# An antibody against a PqqD family protein: aromatic rings among charges

Consider a patch of protein where greasy side chains and charged ones sit almost shoulder to shoulder. A few short strands display a phenylalanine, a tyrosine, an isoleucine and a leucine. Beside them lie an arginine, a histidine and a turn lined with acids. Anything that covers the nonpolar groups risks stripping water from the charges too. How should an antibody handle both at once?

Our target is a PqqD family protein from Pajaroellobacter abortibovis, and our binder is an antibody Fv. The structures and binding outcomes we discuss all come from computation, not from the bench.

Here is the target: MRRNEVPIKIAQDVHARAFDEELIILDLNGGVYYALDPIGARIWEGITRNIPLEEIIEAISIDYDESKERVKEDTLLLIKELEDQKLVIHTPTALSG

And here is the starting design: VH: EVQLVESGGGLVKPGGSLKLSCTASGFTFSSYAMSWVRQTPEKRLEWVAFIKKSGNEAYYPDTVKGRFTISRDNAENTLYLQMSSLKSEDTAIYYCARESHIGIEYWGLGTTLTVSS VL: DIQMTQSPSSLSASLGGRVTITCKASQDIFGHLAWYQHKPGKGPRLLIHYAFMLAPGIPSRFSGSGSGRDYSFSISNLEPEDVATYYCLQAGEGYSFGAGTKLELK

This is the structural model for those sequences.
């Protein structure tokens, strides 16, 4: 619940499509692309569906038989990388209400 | 150096079958999706089949679906195209091609299939 | 089922000149468009991907642009080695090639 206070959204004019076992993100604003492996693709898809980050982490931990702490660490690193590239944004909860 | 060498083309009667092969070298074959693309006598290019790097999924246009089967042997660095129920419209040069998300990057020199009475 | 309409079917231009080729898709392909050069006896060569990005080793006198359904490809400072047939390819939904444009020098 408290982790839902800063929801994460996909940035405008950023499009994703699957290719083979990767998800390819095309940023039309910058004219660049990024590739996500299957775990990264899972995180991205959860974000697009507005699934709370904790639930995304839990699902991955179960499916890959990996500790929640390790999955959380890797997920937060990926989220930071996506934010640095302006592919996702945080929307403050207090302002959305 | 990426090399793709197609073989197995020839002359076949309508309704016949033929299997094409492509031997890959100069890259890690199992790390790349692969395709077959053909050039018709009218110089049109047509995508024919796509297979994921693991070999677990394949895709076809409606024009060949049900008649053509793409497969791969990652241990032997070889791509295949099994063709059946061949039609005169299938006459073409068939290229083996290495895929990536940016496009069809590397193409072989092709092998010719002629379907004629 | 995306149809690609490539224009013109042939071009004749002078050495050092500039040409432009267009492709129009039957629906939005979101920049998933590539341009290829094809010479007899060789496999096609990737020139441009994602509508405007040069493939490795391709000189900057080749360029691409467009969005939505409408895409353009240009060659400036034409050289004898540019004599070839050029194709667009959409990869937004399946794969579809344009019919090709044969380029000749005057």
């Amino acid at each position: 619940m408290r982790r839902n206070e800063v929801p994460i959204k996909i940035a405008q004019d950023v499009h994703a499509r699957a290719f083979d076992e990767e998800l390819i993100i095309l940023d039309l604003n910058g004219g660049v692309y990024y590739a996500l492996d299957p775990i990264g693709a899972r995180i991205w898809e959860g974000i697009t569906r507005n699934i709370p980050l904790e639930e995304i982490i839990e699902a991955i931990s179960i499916d890959y038989d990996e500790s929640k702490e390790r999955v959380k660490e890797d997920t937060l690193l990926l989220i930071k990388e996506l934010e640095d590239q302006k592919l996702v944004i945080h929307t403050p909860t207090a302002l959305s209400g | 150096e990426v090399q793709l060498v197609e073989s197995g083309g020839g002359l076949v009667k309508p309704g016949g079958s033929l299997k094409l092969s492509c031997t890959a070298s100069g890259f890690t074959f199992s790390s790349y999706a692969m395709s077959w693309v053909r050039q018709t006598p009218e110089k049109r290019l047509e995508w024919v089949a796509f297979i994921k790097k693991s070999g677990n999924e394949a895709y076809y246009p409606d024009t060949v679906k049900g008649r053509f089967t793409i497969s791969r042997d990652n241990a032997e660095n070889t791509l295949y195209l099994q063709m059946s129920s061949l039609k005169s419209e299938d006459t073409a040069i068939y290229y083996c091609a290495r895929e990536s998300h940016i496009g069809i990057e590397y193409w072989g020199l092709g092998t010719t299939l002629t379907v004629s009475s | 089922d995306i149809q690609m309409t490539q224009s013109p079917s042939s071009l004749s231009a002078s050495l050092g000149g500039r040409v432009t080729i267009t492709c129009k898709a039957s629906q939005d392909i979101f920049g998933h468009l590539a341009w290829y050069q094809h010479k007899p006896g060789k496999g096609p060569r990737l020139l441009i991907h994602y509508a405007f990005m040069l493939a490795p080793g391709i000189p900057s006198r080749f360029s691409g642009s467009g969005s939505g359904r409408d895409y353009s490809f240009s060659i400036s400072n034409l050289e004898p080695e540019d004599v070839a047939t050029y194709y667009c390819l959409q990869a937004g939904e399946g794969y579809s090639f344009g019919a090709g444009t044969k380029l000749e020098l005057k």

HC marks the antibody's heavy chain and LC its light chain, each numbered sequentially. Residues with neither label belong to the target. A script picks the mutations, and each variant is built on, and compared with, the best design so far, which we will call the working design.

At the outset, HC F50 lies against target F19, while HC K52 and HC K53 meet the acidic turn at D20 and E21. From CDR-H3, HC H101 covers F19, I24 and Y33. The light chain spans the rest of the site, from H15 and R17 across L26 to G31, V32 and Y33.

## The acidic turn and the edges of the site

We begin with HC K52R/LC H49Y, which may render the binder less potent than the starting design. HC K52, in CDR-H2, rests against target D20, and the framework residue LC H49 just grazes Y33. Arginine keeps the positive charge but ends in a broad, flat group, and tyrosine is longer than histidine. The variant cannot be placed on the target with confidence, so we have no new contacts to read and cannot say which mutation is responsible.

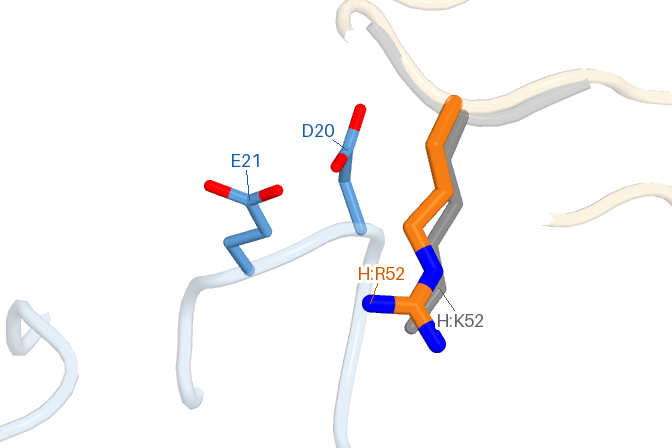
HC K52R near target D20 and E21, with the variant laid onto the earlier design's pose; in the close-ups the old side chain is gray, the new one orange and target residues blue. In every panel, a dashed line is a polar contact in that particular model; the text counts only contacts that most of the models share.

Versus the working design, HC S54E/LC F30L is probably the weaker binder. HC S54 sits at the fringe of target E21, and LC F30, in CDR-L1, leans on H15. Again no reliable pose emerges. A glutamate next to an acidic turn could well be repelled, but the leucine arrives with it, so that remains a guess.

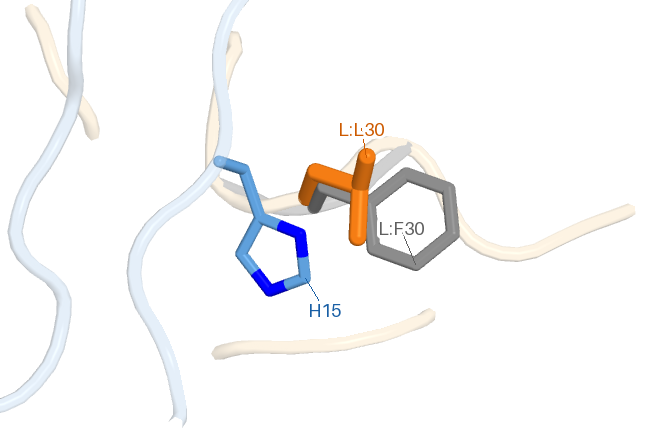
LC F30L beside target H15, with the variant laid onto the earlier design's pose.

Once HC A33S/HC F50L is made, the predicted interaction is undermined. Both positions face target F19: HC F50 lies against it, and HC A33, in CDR-H1, brushes it and D20. The binding mode becomes uncertain. Plausibly, adding a hydroxyl and removing a flat ring leaves F19 with poorer surroundings.

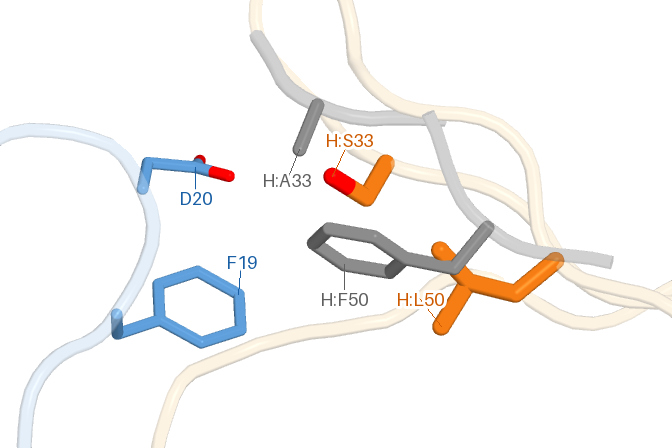
HC A33S/HC F50L with target F19 and D20.

For modelled binding, HC K52N is harmful. This time the mutation stands alone, and it too leaves us without a trustworthy pose. Asparagine is short and neutral, so we may infer that reach or charge matters beside target D20. Charge may not be the whole story, since the arginine variant also falls short, albeit with a second mutation aboard.

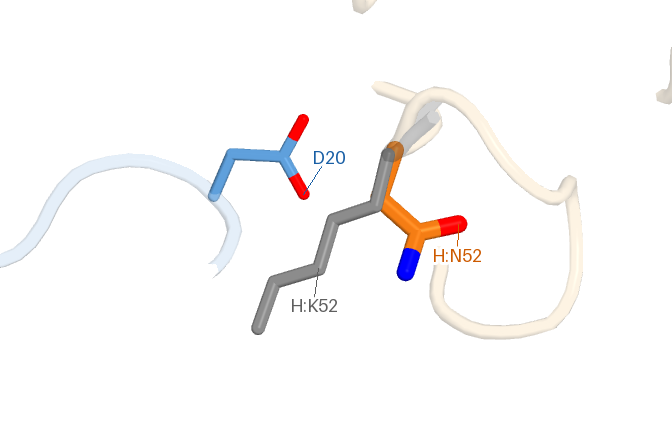
HC K52N next to target D20.

For HC E99Y/LC F30M, the computed call is worse. HC E99, in CDR-H3, has only a glancing contact with target F19, and LC F30 is our partner for H15. One mutation swaps an acid for a bulky ring, the other a ring for a flexible chain. With no settled pose, the contacts offer no explanation. The starting sequence remains our working design.

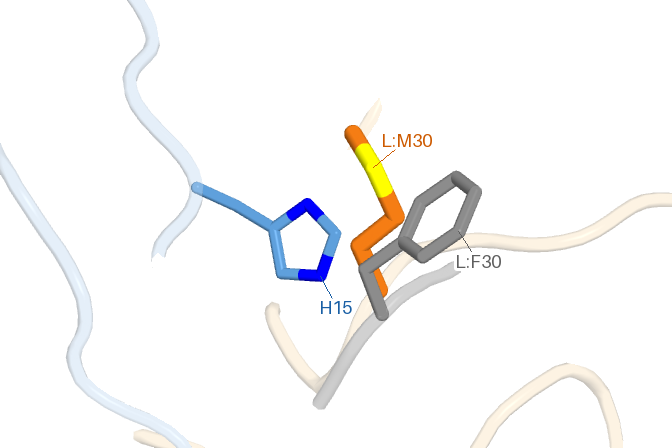
LC F30M beside target H15, with the variant laid onto the earlier design's pose.

## The loops over the target's strands

With LC G31A applied, binding is predicted to be greatly enhanced. The glycine in CDR-L1 makes no steady contact, whereas the alanine lightly touches target L26 and L28. Elsewhere, HC K53 gains a salt bridge with E21, and LC H32 loses its hydrogen bond to R17.

So light a touch hardly accounts for so large a gain. A methyl group suits those leucines, but alanine also restricts the backbone more than glycine does, and it may steady the loop. We carry LC G31A forward.

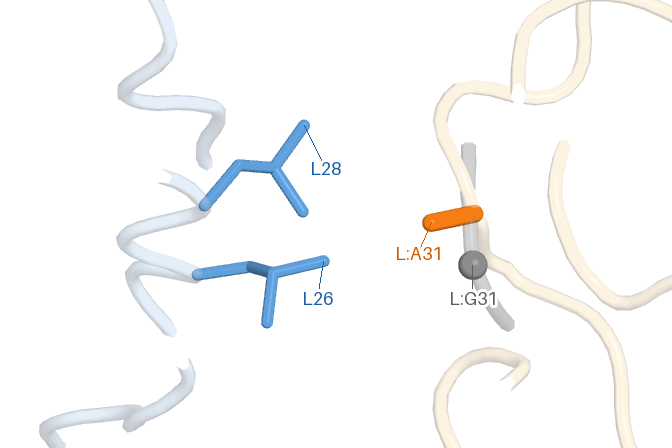
LC G31A with target L26 and L28.

HC S100R may make the binder less potent than this new working design. The serine in CDR-H3 only skims target F19. The arginine forms a salt bridge with D63, outside the original site, and the pose shifts. Notice that a new ion pair need not be a gain: here it may come at the expense of the existing fit.

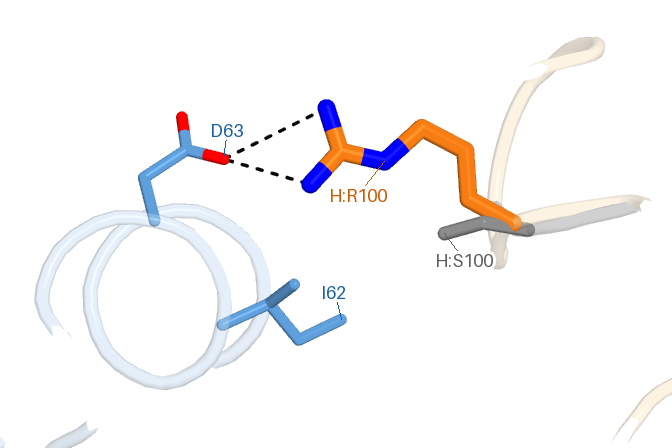
HC S100R with target I62 and D63, with the old binder laid onto the new pose.

Against the working design, LC Y50I is probably a far weaker binder. LC Y50, in CDR-L2, lies across target L26 and Y33, and with isoleucine there the complex has no dependable pose. Isoleucine is thoroughly hydrophobic, so greasiness alone seems insufficient. The likely requirement is the reach and flat face of the tyrosine.

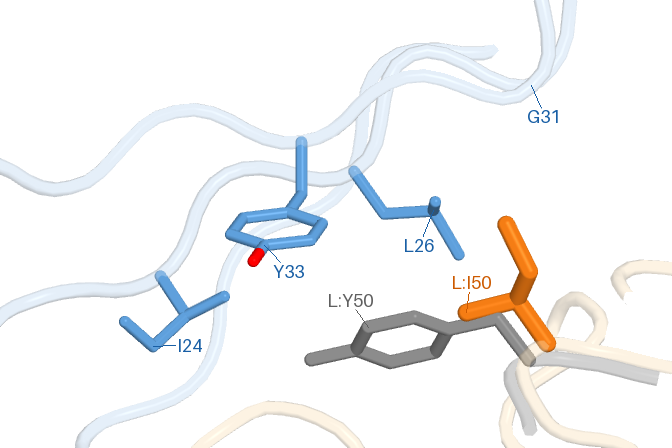
LC Y50I among target I24, L26, G31 and Y33.

Once we make HC S100D/LC H32F, the modelled interaction is strengthened. HC D100 skims target F19, just as the serine does. The visible change is in CDR-L1, where LC H32 rests on R17 and the phenylalanine spreads over H15, A16, R17 and L26. HC H101 also gains a backbone hydrogen bond to R17, although HC K53 lets go of E21 and HC A33 eases off F19.

An aromatic ring is a natural partner for an arginine and the nonpolar surface around it. That makes the phenylalanine the more tempting explanation, but the pair is tested together, and both mutations join the working design.

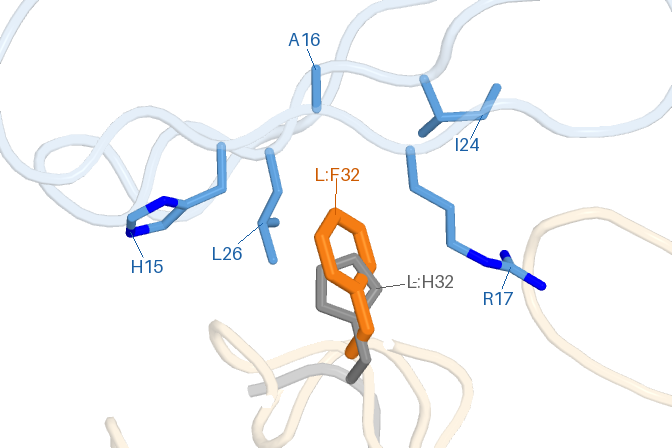
LC H32F with target H15, A16, R17, I24 and L26.

## Around the target's R17 and H15

As far as predicted binding goes, LC A91P is detrimental. The alanine in CDR-L3 hydrogen-bonds to target R17 through its backbone. Proline keeps that bond and adds packing against R17, so the contacts do not explain the loss. Perhaps its ring constrains the loop unfavorably.

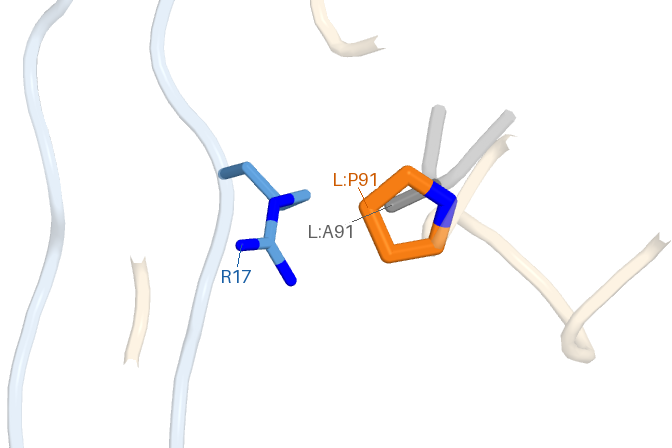
LC A91P beside target R17.

Next is LC A31E/LC Y95A, and the computed verdict is worse. LC E31 hydrogen-bonds to target H15 and presses on L28, while shortening LC Y95, in CDR-L3, removes a hydrogen bond to R17. The effects spread. LC E93 picks up F19 and the backbone of D20, and HC K53 returns to E21. But HC E99 leaves F19, LC F32 leaves L26, and HC H101 loses its backbone bond to R17. The new contacts apparently fail to repay those losses, though we cannot divide the cost between the mutations.

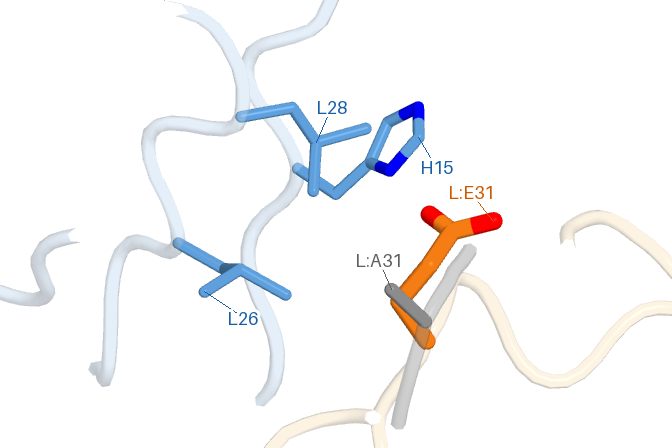
LC A31E with target H15, L26 and L28.

With LC F30G in place, binding is presumably maintained. The ring that leans on target H15 is gone, and the glycine has only faint contact with H15 and L26. In this background, then, the ring looks dispensable. That cautions us against blaming this position for the earlier leucine and methionine variants, each of which carries another mutation. With nothing gained, the working design keeps LC F30.

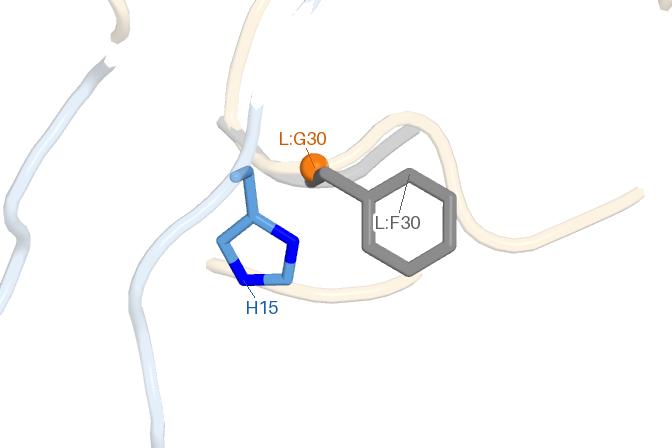
LC F30G next to target H15.

LC F32Q may leave the binder less potent than the working design. Glutamine hydrogen-bonds to target R17 and still lies against R17 and L26, but it gives up H15 and A16. New contacts appear elsewhere, from LC Y50 to R17, HC A33 to F19 and HC K53 to E21, without making up the difference. This single mutation suggests that broad aromatic coverage is worth more here than a polar bond to the arginine.

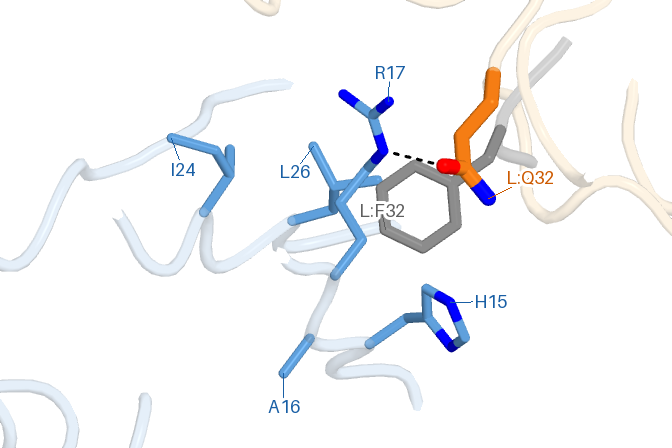
LC F32Q with target H15, A16, R17, I24 and L26.

## The target's Y33, F19 and their neighbors

Compared with the working design, LC Y50G/LC M53V is likely the weaker binder. Both mutations shrink CDR-L2. LC G50 forms a backbone hydrogen bond to target Y33, and LC H49 bonds to Y33 too, but the tyrosine's packing on L26 and Y33 disappears. LC V53 reaches only target G31, where the methionine also covers V32 and Y33. Once more, hydrogen bonds seem a poor exchange for nonpolar contact, although the two mutations are not separated.

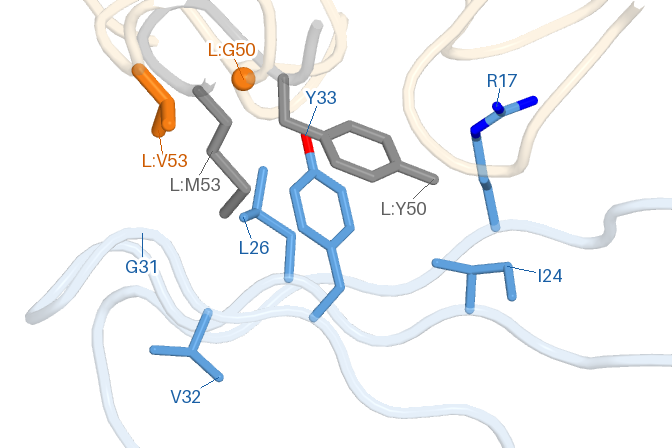
LC Y50G/LC M53V with target R17, I24, L26, G31, V32 and Y33.

Once HC H101V is made, the interaction is expected to be about as good as before. Valine covers target F19, I24 and Y33, as histidine does. The backbone hydrogen bond to R17 goes, and HC A33 settles against D20. So this position appears to need a side chain that covers the hydrophobic patch, with no special demand for an imidazole. The histidine stays for now.

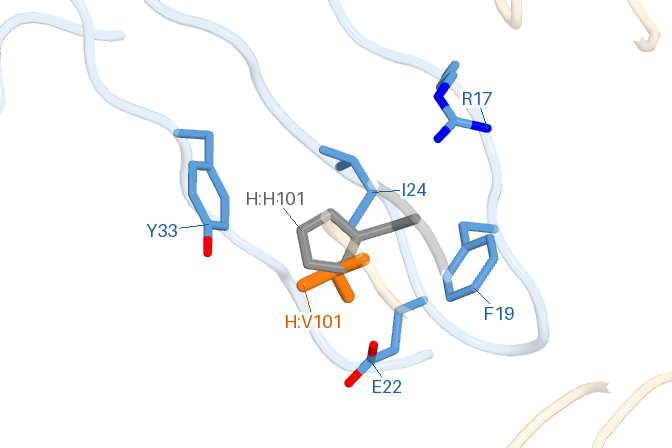
HC H101V with target R17, F19, E22, I24 and Y33.

For binding as modelled, HC H101R/LC A91I is beneficial. HC R101 keeps the packing on target F19, I24 and Y33 and the backbone bond to R17, then extends to A35 and forms a salt bridge with E22. LC I91 trades the alanine's backbone bond to R17 for packing against it, and LC M53 slips off Y33.

Look at how arginine fits this site: its hydrocarbon stem can cover the greasy patch while its charged tip reaches an acid at the edge. It is an attractive explanation, but the isoleucine may contribute too. Both mutations go into the working design.

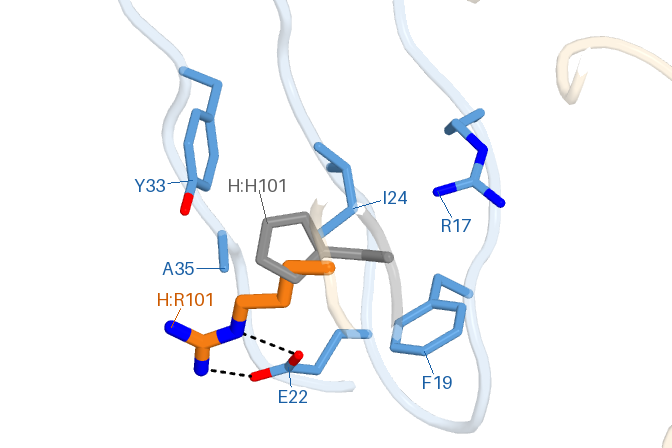
HC H101R with target R17, F19, E22, I24, Y33 and A35.

For HC A33N/LC F52L, the predicted call is far worse. HC N33 grazes target D20 but no longer F19. In CDR-L2, LC F52 lies against target L28 and G31, which the leucine scarcely reaches. CDR-H2 also loosens: HC F50 leaves F19, HC K52 leaves D20, and HC K53 loses its backbone bond to D20. A salt bridge from HC K53 to D20 and packing of LC Y50 on I24 do not compensate. The size of the drop may reflect both ends of the interface weakening together.

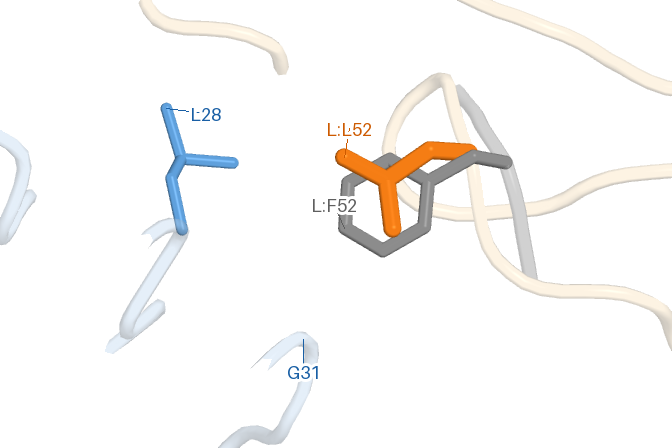
LC F52L with target L28 and G31.

With HC F50L/LC F52R applied, binding is presumably reduced. Neither new side chain holds a steady contact, so target F19 loses one ring partner, and L28 and G31 lose another. Leucine probably lacks the reach, and arginine is an unlikely match for that nonpolar spot. Each position has now been changed in two weaker variants, though never alone, and both phenylalanines stay.

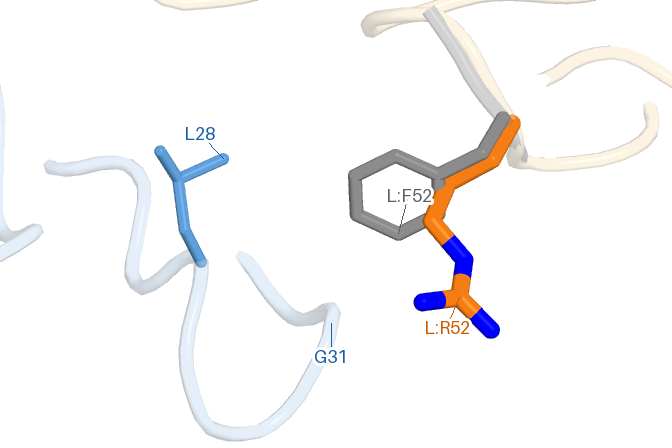
LC F52R with target L28 and G31.

## The interface as a whole

The best design carries HC S100D/HC H101R and LC G31A/LC H32F/LC A91I. It is predicted to bind far better than the starting design, with a confidently modelled interface.

Its sequence is: VH: EVQLVESGGGLVKPGGSLKLSCTASGFTFSSYAMSWVRQTPEKRLEWVAFIKKSGNEAYYPDTVKGRFTISRDNAENTLYLQMSSLKSEDTAIYYCAREDRIGIEYWGLGTTLTVSS VL: DIQMTQSPSSLSASLGGRVTITCKASQDIFAFLAWYQHKPGKGPRLLIHYAFMLAPGIPSRFSGSGSGRDYSFSISNLEPEDVATYYCLQIGEGYSFGAGTKLELK

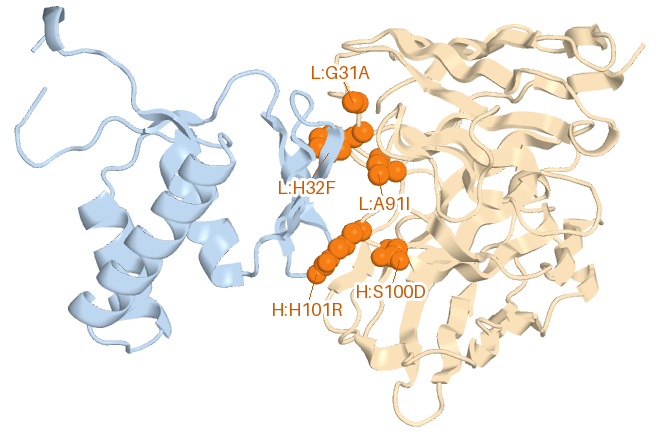
The whole final complex, with the target in pale blue, the binder in pale orange and the side chains that differ from the start as orange spheres.

So what does this target want? The predictions favor broad, flat coverage of its strands. The clearest cases are LC Y50 over target L26 and Y33, and LC F32 over H15, A16, R17 and L26. HC F50 on F19 and LC F52 on target L28 and G31 look worth keeping, on evidence from paired mutations. At LC position 31, alanine is strongly favored over glycine, while the ring of LC F30 appears optional.

At HC position 101, the predictions favor covering F19, I24 and Y33. Histidine and valine serve about equally, and arginine, accompanied by LC I91 against R17, adds a salt bridge to E22. At the acidic turn they favor long, positive side chains: in the final model, HC K52 pairs with E21 and HC K53 holds D20 through a backbone hydrogen bond.

They disfavor shrinking the central aromatics, even in return for hydrogen bonds, as well as asparagine at HC position 52, proline at LC position 91 and arginine at HC position 100. The preferred binder covers the nonpolar surface first and places its charges where they meet a partner without disturbing that fit.